Engineer: The target is a PepSY domain-containing protein. Where does our minibinder sit on it?

Analyst: On a surface made mostly of beta strands, mixing aromatic, aliphatic and charged side chains. The structures and binding outcomes discussed here all come from computation, not measurement.

Engineer: The target sequence is: MSAPDLTPDARRPTKPNTPPSTPAEDLGTVTQGRLQDLIRKQVVRSLGSPADLLAIHVRPLWDDRYRVNVVVGKEYTSSKIIQSYFLAADSDGNIIRSSPEVTRLY

The starting binder, our first baseline, is: SMRRKHLEEAILYIAEESPEDNEFARELLKKIPSMTPKQILKEAKKIRKKSKNNPVVISLVAVIEAYVKEEE

The predicted pose of the binder on its target:
């Protein structure tokens, strides 16, 4: 696969020189992946950053509802969830409700 | 229902993301197909009482409460 993407059309296009770029991925719209990133950032902003933070997983449920897990540890084989939230967020990623409530702990 | 499937996926993710919580998550998954929404909530609250304020269980109970309210 010589092209930047791995499409099955192996009829090599002349290199179009349109590699994916950050602006292309950001195409200005709040998609589900972008919305989840906004939610993640809002959770970190409100909660703080725990020591040994590995990940904050934002998983969509239904409608505007999400489950958010804050995972810490030195490595994933010994990680744990230290905070977990059921929350509702608007289309800008603002947290409307959370159970438990997101408070600053770190 | 679609929401029941989302609930089951949320519980499965607990088992995948948290080795400490794997056992209760898989036990609950086994029971869910034979339970009504209210029975699922009752079972989840039993788990919460055993769990010493486990944050994963607390948020899961909240998910199940919303699931029960919205299925009614």
């Amino acid at each position: 696969m010589s092209a930047p993407d791995l499409t099955p059309d192996a009829r090599r296009p002349t290199k179009p020189n349109t590699p994916p770029s950050t602006p292309a991925e950001d195409l200005g719209t709040v998609t589900q992946g972008r919305l989840q990133d906004l939610i993640r950032k809002q959770v970190v902003r409100s909660l703080g950053s725990p020591a040994d933070l590995l990940a904050i997983h934002v998983r969509p449920l239904w409608d505007d509802r999400y489950r958010v897990n804050v995972v810490v540890g030195k490595e994933y084989t010994s990680s744990k969830i230290i905070q977990s939230y059921f929350l509702a967020a608007d289309s800008d990623g603002n947290i409307i409700r959370s159970s438990p409530e997101v408070t600053r702990l770190y | 229902s679609m929401r029941r499937k989302h609930l089951e996926e949320a519980i499965l993710y607990i088992a995948e993301e948290s080795p400490e919580d794997n056992e209760f998550a898989r036990e609950l998954l086994k029971k869910i197909p034979s339970m009504t929404p209210k029975q699922i909530l009752k079972e989840a609250k039993k788990i919460r009482k055993k769990s010493k304020n486990n944050p994963v269980v607390i948020s899961l109970v909240a998910v199940i409460e919303a699931y029960v309210k919205e299925e009614e």

Its helices 1 and 4 face the target. The first trial is p.Ala62Phe, in helix 4, where alanine rests against target Phe86. What is the impact on binding strength?

Analyst: Predicted strength is essentially unaffected. The ring keeps that contact and reaches target Ser99 and Pro100, so there seems to be room but little reward for filling it. Alanine stays.

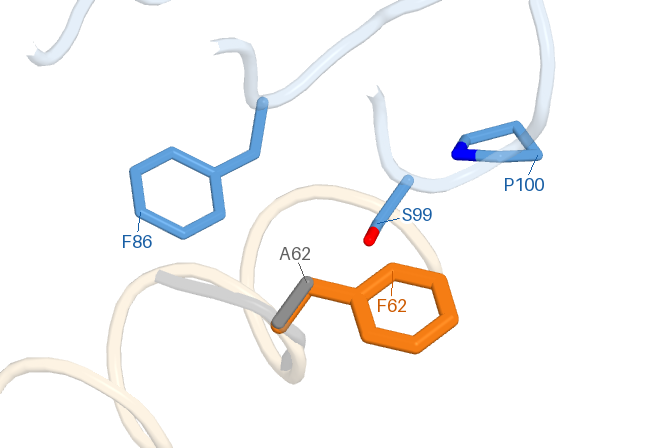
The p.Ala62Phe substitution near target Phe86, Ser99 and Pro100, with the old side chain gray, the new one orange and target residues blue. These views use one predicted model apiece and draw its polar contacts as dashes; the discussion ignores those that don't recur across predictions.

Engineer: Next are p.Pro55Asn and p.Ile58Glu in helix 4. Proline touches target Ile82 and Gln83, and isoleucine touches target Pro100. Does the binder hold more or less avidly?

Analyst: Less avidly, the model suggests. Binder Asn55 hydrogen-bonds to target Gln83 and the Ile82 backbone, but binder Glu58 finds no lasting partner. The new bonds may not repay the lost nonpolar contact.

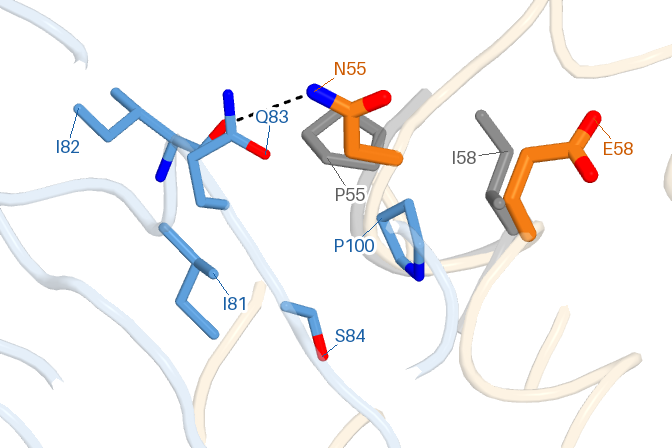
The p.Pro55Asn and p.Ile58Glu substitutions with target Ile82, Gln83 and Pro100.

Engineer: Take p.Arg3Gln with p.Ala62Glu. In helix 1, the arginine lies against target Trp62 and forms a salt bridge with target Asp63; the alanine meets target Phe86. Does this improve binding?

Analyst: No, predicted binding worsens. Binder Gln3 loses both partners, Glu62 touches target Phe86 and Ser99, and binder His6 lets go of target Leu61. Losing the salt bridge could be responsible, as could placing a charge beside an aromatic ring.

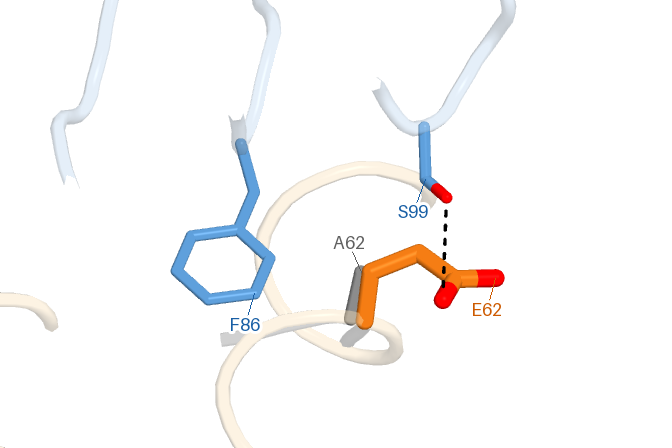
The p.Ala62Glu substitution with target Phe86 and Ser99.

Engineer: Binder Ser59 hydrogen-bonds to target Ser84 and touches Tyr85, while binder Ala66 contacts target Phe86. True or false: p.Ser59Ala with p.Ala66Lys would favor binding.

Analyst: False; the pair is predicted to disfavor it heavily. The alanine touches target Ser84 and Phe86 without the hydrogen bond, and the lysine lands near target Arg65 and Arg97. The binder shifts, and its Arg3 loses its contacts. Charge repulsion plausibly contributes.

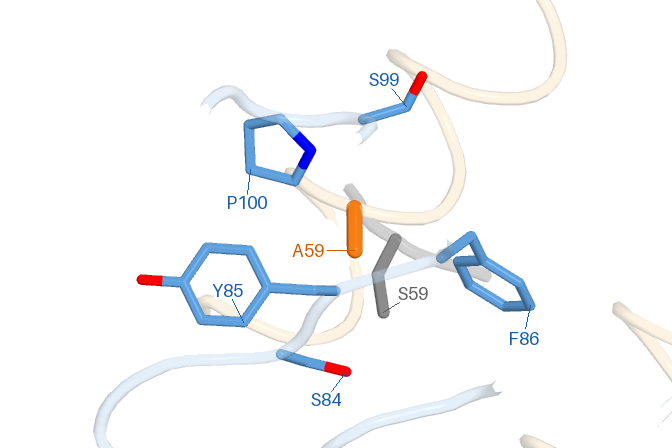
The p.Ser59Ala substitution with target Ser84, Tyr85 and Phe86.

Engineer: Now p.His6Gln with p.Ser59Asn. The histidine touches target Leu61 and Trp62 and bonds to the Leu61 backbone; the serine bonds to target Ser84. Is the interaction likely to be reinforced?

Analyst: Yes, reinforcement is predicted, and this becomes the baseline. Binder Gln6 keeps only the Trp62 contact, while Asn59 hydrogen-bonds to target Arg67 and the Tyr85 backbone. An amide can both donate and accept, which may outweigh contacts lost by binder Glu17 and Ser18. Neither substitution can claim the gain alone.

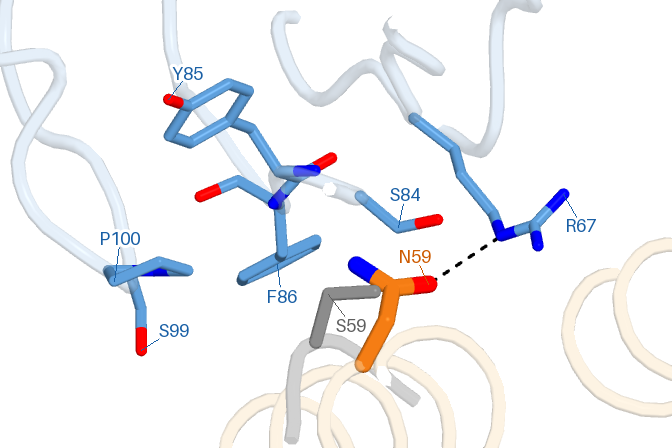
The p.Ser59Asn substitution with target Arg67, Ser84 and Tyr85.

Engineer: Binder Ala25, in helix 2, has no regular contact with the target. Would p.Ala25Leu raise or lower binding?

Analyst: Raise it, by the prediction, so leucine joins the baseline. It makes no lasting target contact either. Binder Gln6 gains a bond to the target Leu61 backbone, while Asn59 packs less against target Arg67. Leucine might steady the binder's fold, but the contacts don't establish a cause.

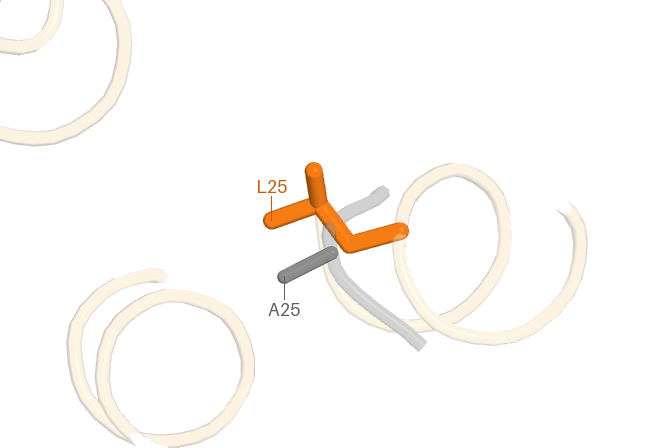
The p.Ala25Leu substitution, with no target residue near enough to draw.

Engineer: Consider p.Arg3Lys with p.Tyr13Val, both in helix 1. The arginine engages target Trp62 and Asp63, and the tyrosine leans on target Arg59. What happens to binding strength?

Analyst: Predicted strength drops sharply. Valine still touches target Arg59, but lysine holds neither partner, and binder Pro55 loses its contacts too. Positive charge alone may not replace arginine's flat guanidinium group, though the smaller residue at 13 could also matter.

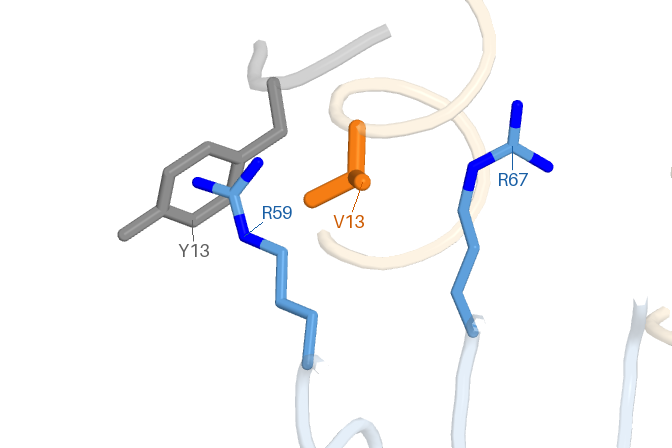
The p.Tyr13Val substitution with target Arg59 and Arg67.

Engineer: Binder Gln6 bonds to the target Leu61 backbone, and binder Asn59 to target Arg67 and the Tyr85 backbone. After p.Gln6Asp and p.Asn59Leu, is binding more or less avid?

Analyst: Far less avid, the model suggests, and it cannot place the binder reliably. New contacts are therefore unknown. Neither replacement side chain normally donates a hydrogen bond, which might explain the loss.

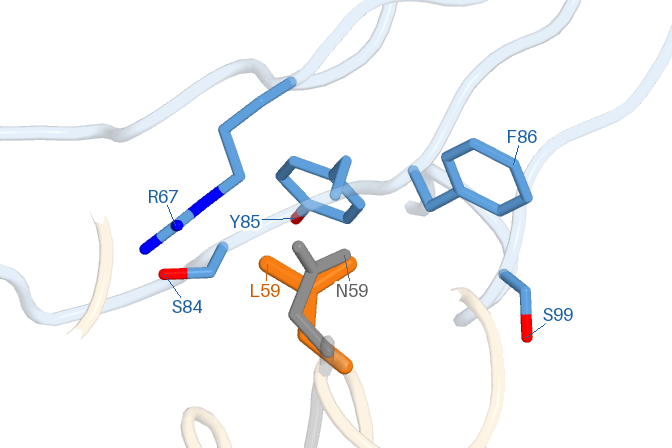
The p.Asn59Leu substitution with target Arg67, Ser84 and Tyr85.

Engineer: Does p.Gln6Ile with p.Ala62Gly improve binding? The glutamine touches target Trp62 besides its backbone bond, and the alanine meets target Phe86.

Analyst: No, predicted binding is much worse. Isoleucine contacts target Leu61 and Trp62 without the hydrogen bond, and glycine only grazes target Phe86 and Ser99. The missing bond, thinner packing and glycine's tendency to loosen helices are all candidates.

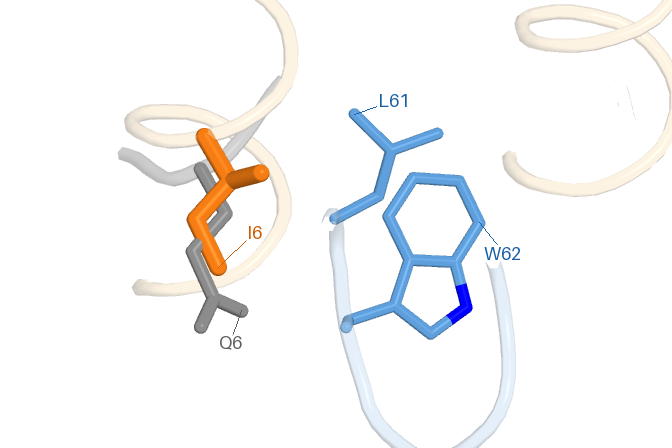
The p.Gln6Ile substitution with target Leu61 and Trp62.

Engineer: Binder Tyr13 rests on target Arg59. Binder Glu70, in helix 4, bonds to target Trp62 and pairs with Arg65, though it lies near Asp63. True or false: p.Tyr13Lys with p.Glu70Ser would favor binding.

Analyst: False; predicted binding is about the same, and the baseline stands. Lysine lies along target Arg59 despite their like charges, and serine makes no stable contact. Binder Asn59 gains a bond to target Ser84. Perhaps the glutamate's attractions and repulsion roughly cancel, or the changes offset each other.

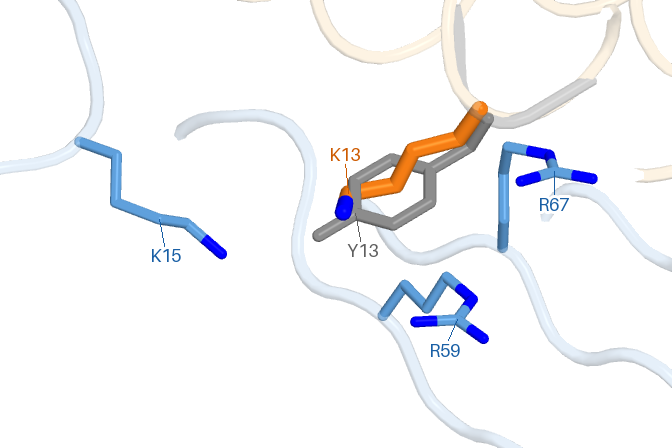
The p.Tyr13Lys substitution near target Arg59 and Arg67, with the old binder laid onto the new pose.

Engineer: Next, p.Val56Gly with p.Ala62Glu, where valine contacts target Ile81 and alanine target Phe86. Is the interaction likely to be reinforced?

Analyst: No, it is predicted to be badly undermined. Glycine merely brushes target Ile81 and Ser84, while glutamate bonds to target Ser99 and leaves Phe86. Binder Asn59 rearranges its bonds. Giving up nonpolar packing along helix 4 probably costs more than the polar contacts return.

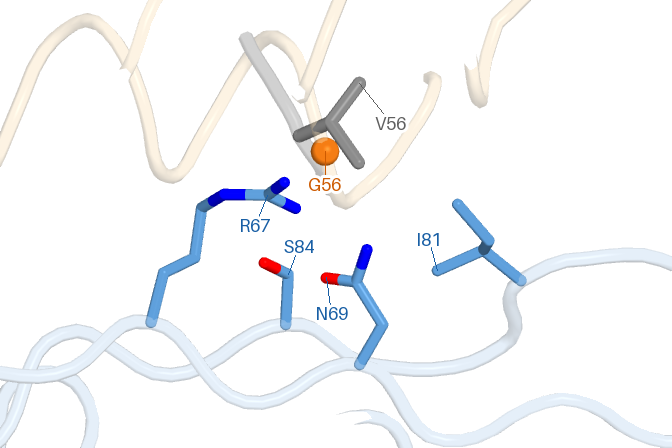
The p.Val56Gly substitution with target Ile81 and Ser84.

Engineer: Binder Ile14, in helix 1, touches target Arg67, while Lys30 in helix 2 has no steady partner. Would p.Ile14Met with p.Lys30Asn raise or lower binding?

Analyst: Raise it, the model says, and both enter the baseline. Methionine keeps the contact, and the asparagine stays off the interface. Binder Val63 now reaches target Arg67, and binder Asn59 bonds to target Ser84. Flexible methionine may let these neighbors settle, though its share of the gain is not isolated.

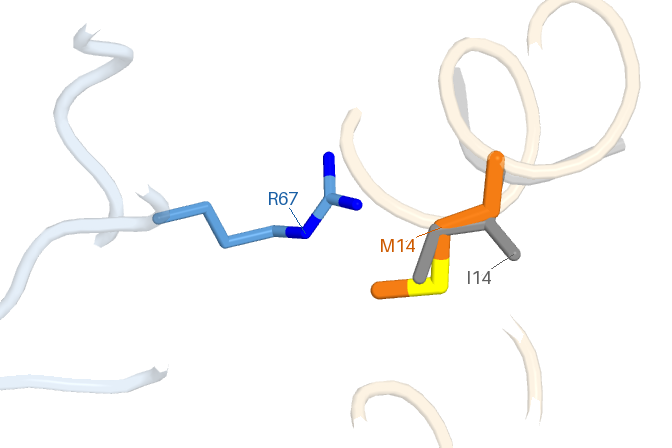
The p.Ile14Met substitution with target Arg67.

Engineer: Binder Ala10, in helix 1, only skims target Leu61 and Arg67. What is the impact of p.Ala10Val?

Analyst: Predicted binding strength falls steeply. Valine does contact target Leu61, but binder Asn59 loses its bond to the target Tyr85 backbone, and binder Val63 parts from target Arg67. Extra bulk here probably displaces helix 4.

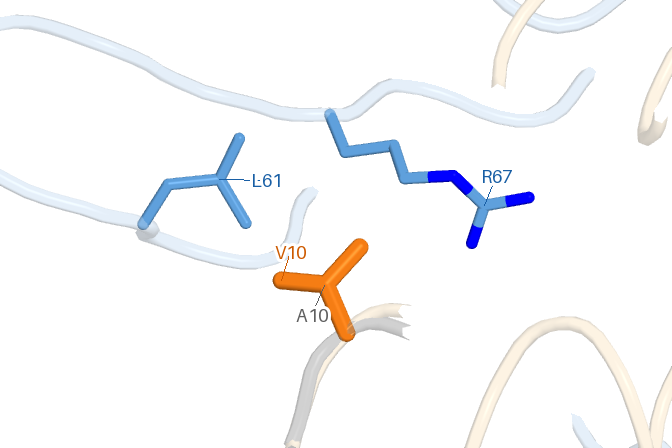
The p.Ala10Val substitution near target Leu61 and Arg67, with the old binder laid onto the new pose.

Engineer: Binder Glu17 now forms a salt bridge with target Arg67, bonds to Asn69 and touches Ile81. Binder Tyr67 lies against target Trp62. After p.Glu17Val and p.Tyr67Asp, is binding more or less avid?

Analyst: Much less avid in the prediction, with no trustworthy bound arrangement. Removing a charge pair and an aromatic contact together is a plausible cause, but their effects can't be separated.

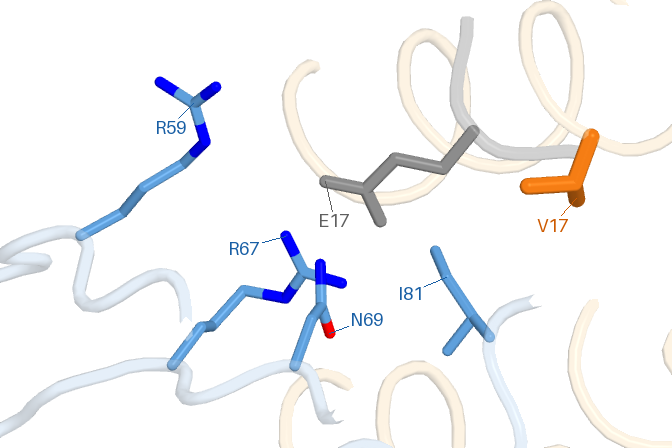
The p.Glu17Val substitution near target Arg59, Arg67, Asn69 and Ile81, with the variant laid onto the earlier design's pose.

Engineer: Does p.Arg3Glu with p.Glu70Asp improve binding? The arginine pairs with target Asp63, the glutamate pairs with target Arg65, and both engage target Trp62.

Analyst: No, it is predicted to weaken binding. Both salt bridges go, and both new acids sit near target Asp63, suggesting repulsion. The aspartate still bonds to target Trp62, but binder Gln6 and Tyr67 lose contact with that ring.

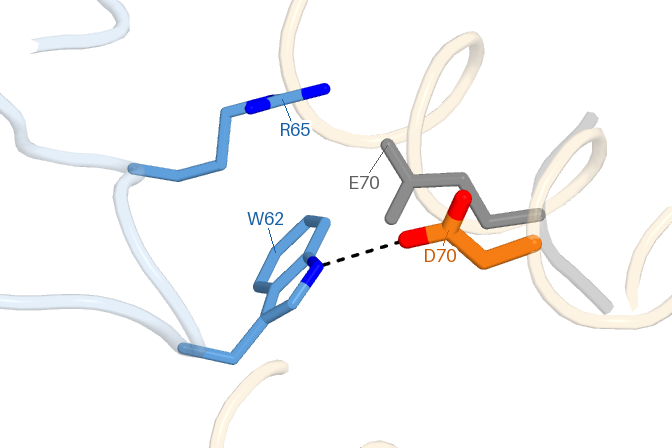
The p.Glu70Asp substitution with target Trp62 and Arg65.

Engineer: Binder Met35 sits in a loop without steady target contact, and binder Ala62 still meets target Phe86. True or false: p.Met35Leu with p.Ala62Gln would favor binding.

Analyst: False; predicted binding hardly moves, so neither is kept. Leucine stays off the interface, and glutamine trades target Phe86 for a hydrogen bond to Ser99. As with phenylalanine, a larger uncharged side chain seems tolerated.

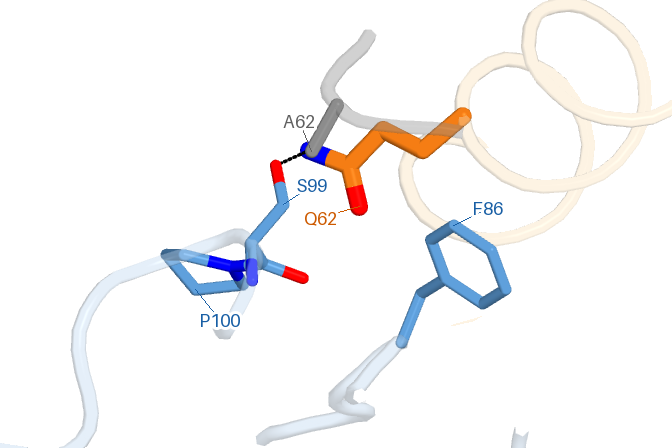
The p.Ala62Gln substitution with target Phe86, Ser99 and Pro100.

Engineer: Take p.Ala10Met with p.Tyr67Phe. The alanine lightly touches target Leu61 and Arg67, and the tyrosine contacts target Trp62. Is the interaction likely to be reinforced?

Analyst: No, it is expected to be undermined. Methionine presses against both of alanine's neighbors, and phenylalanine keeps the ring contact. Binder Val63 again loses target Arg67, which suggests crowding at position 10, though the missing hydroxyl may contribute.

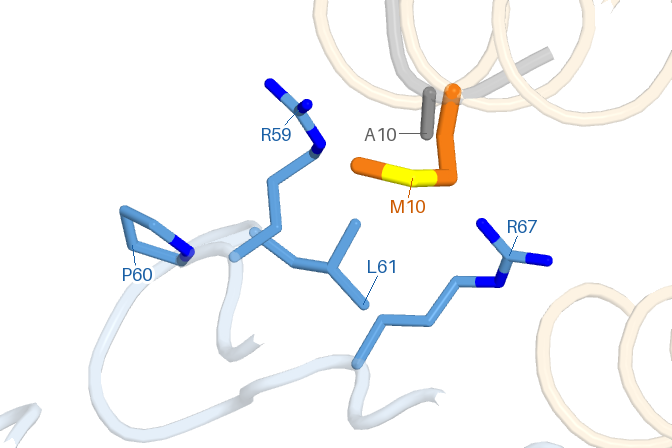
The p.Ala10Met substitution with target Leu61 and Arg67.

Engineer: Binder Leu7, in helix 1, grazes target Trp62, and binder Ala66 rests on target Phe86. Would p.Leu7Glu with p.Ala66Gly raise or lower binding?

Analyst: Lower it greatly, by the prediction, and the binder's placement becomes uncertain. Swapping leucine for a charge could disturb the fold, while glycine removes a packing methyl group and may weaken helix 4.

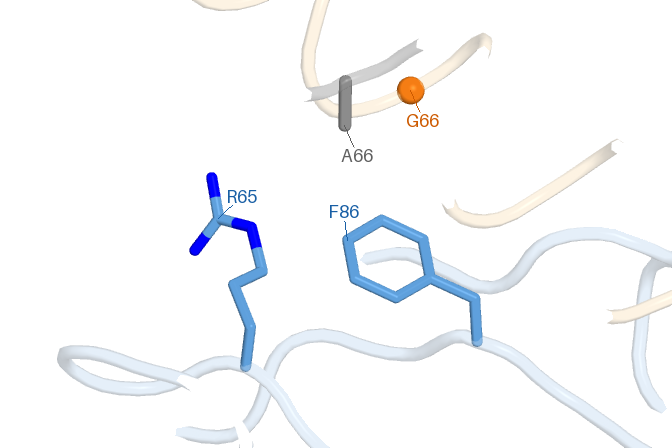
The p.Ala66Gly substitution with target Arg65 and Phe86.

Engineer: Which design comes out best overall?

Analyst: The one carrying p.His6Gln, p.Ile14Met, p.Ala25Leu, p.Lys30Asn and p.Ser59Asn. It is predicted to bind far better than the start, with a confidently modelled interface. Its sequence is: SMRRKQLEEAILYMAEESPEDNEFLRELLNKIPSMTPKQILKEAKKIRKKSKNNPVVINLVAVIEAYVKEEE

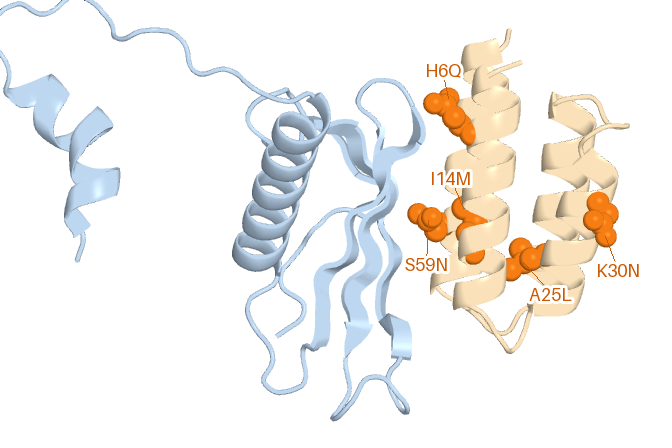
The whole final complex, with the target pale blue, the binder pale orange and side chains that differ from the start as orange spheres.

Engineer: So what does this target want from a binder?

Analyst: The predictions favor nonpolar packing combined with well-placed polar groups, though paired substitutions leave individual roles uncertain. Binder Pro55, Val56, Val63, Ala66 and Tyr67 cover the target's Ile81, Ile82, Leu61, Phe86 and Trp62. Binder Arg3 pairs with target Asp63, while binder Glu17 and Met14 meet target Arg67. Amides at binder positions 6 and 59 bond to the target's backbone. Leucine at 25 helps from outside the interface.

Binder position 10 appears to need a small side chain, whereas 62 accepts larger uncharged ones, and 13 and 70 allow some change. The predictions argue against replacing binder Arg3, putting glycine in helix 4, trading nonpolar contacts for acids, and adding positive charge at binder position 66, beside target Arg65 and Arg97.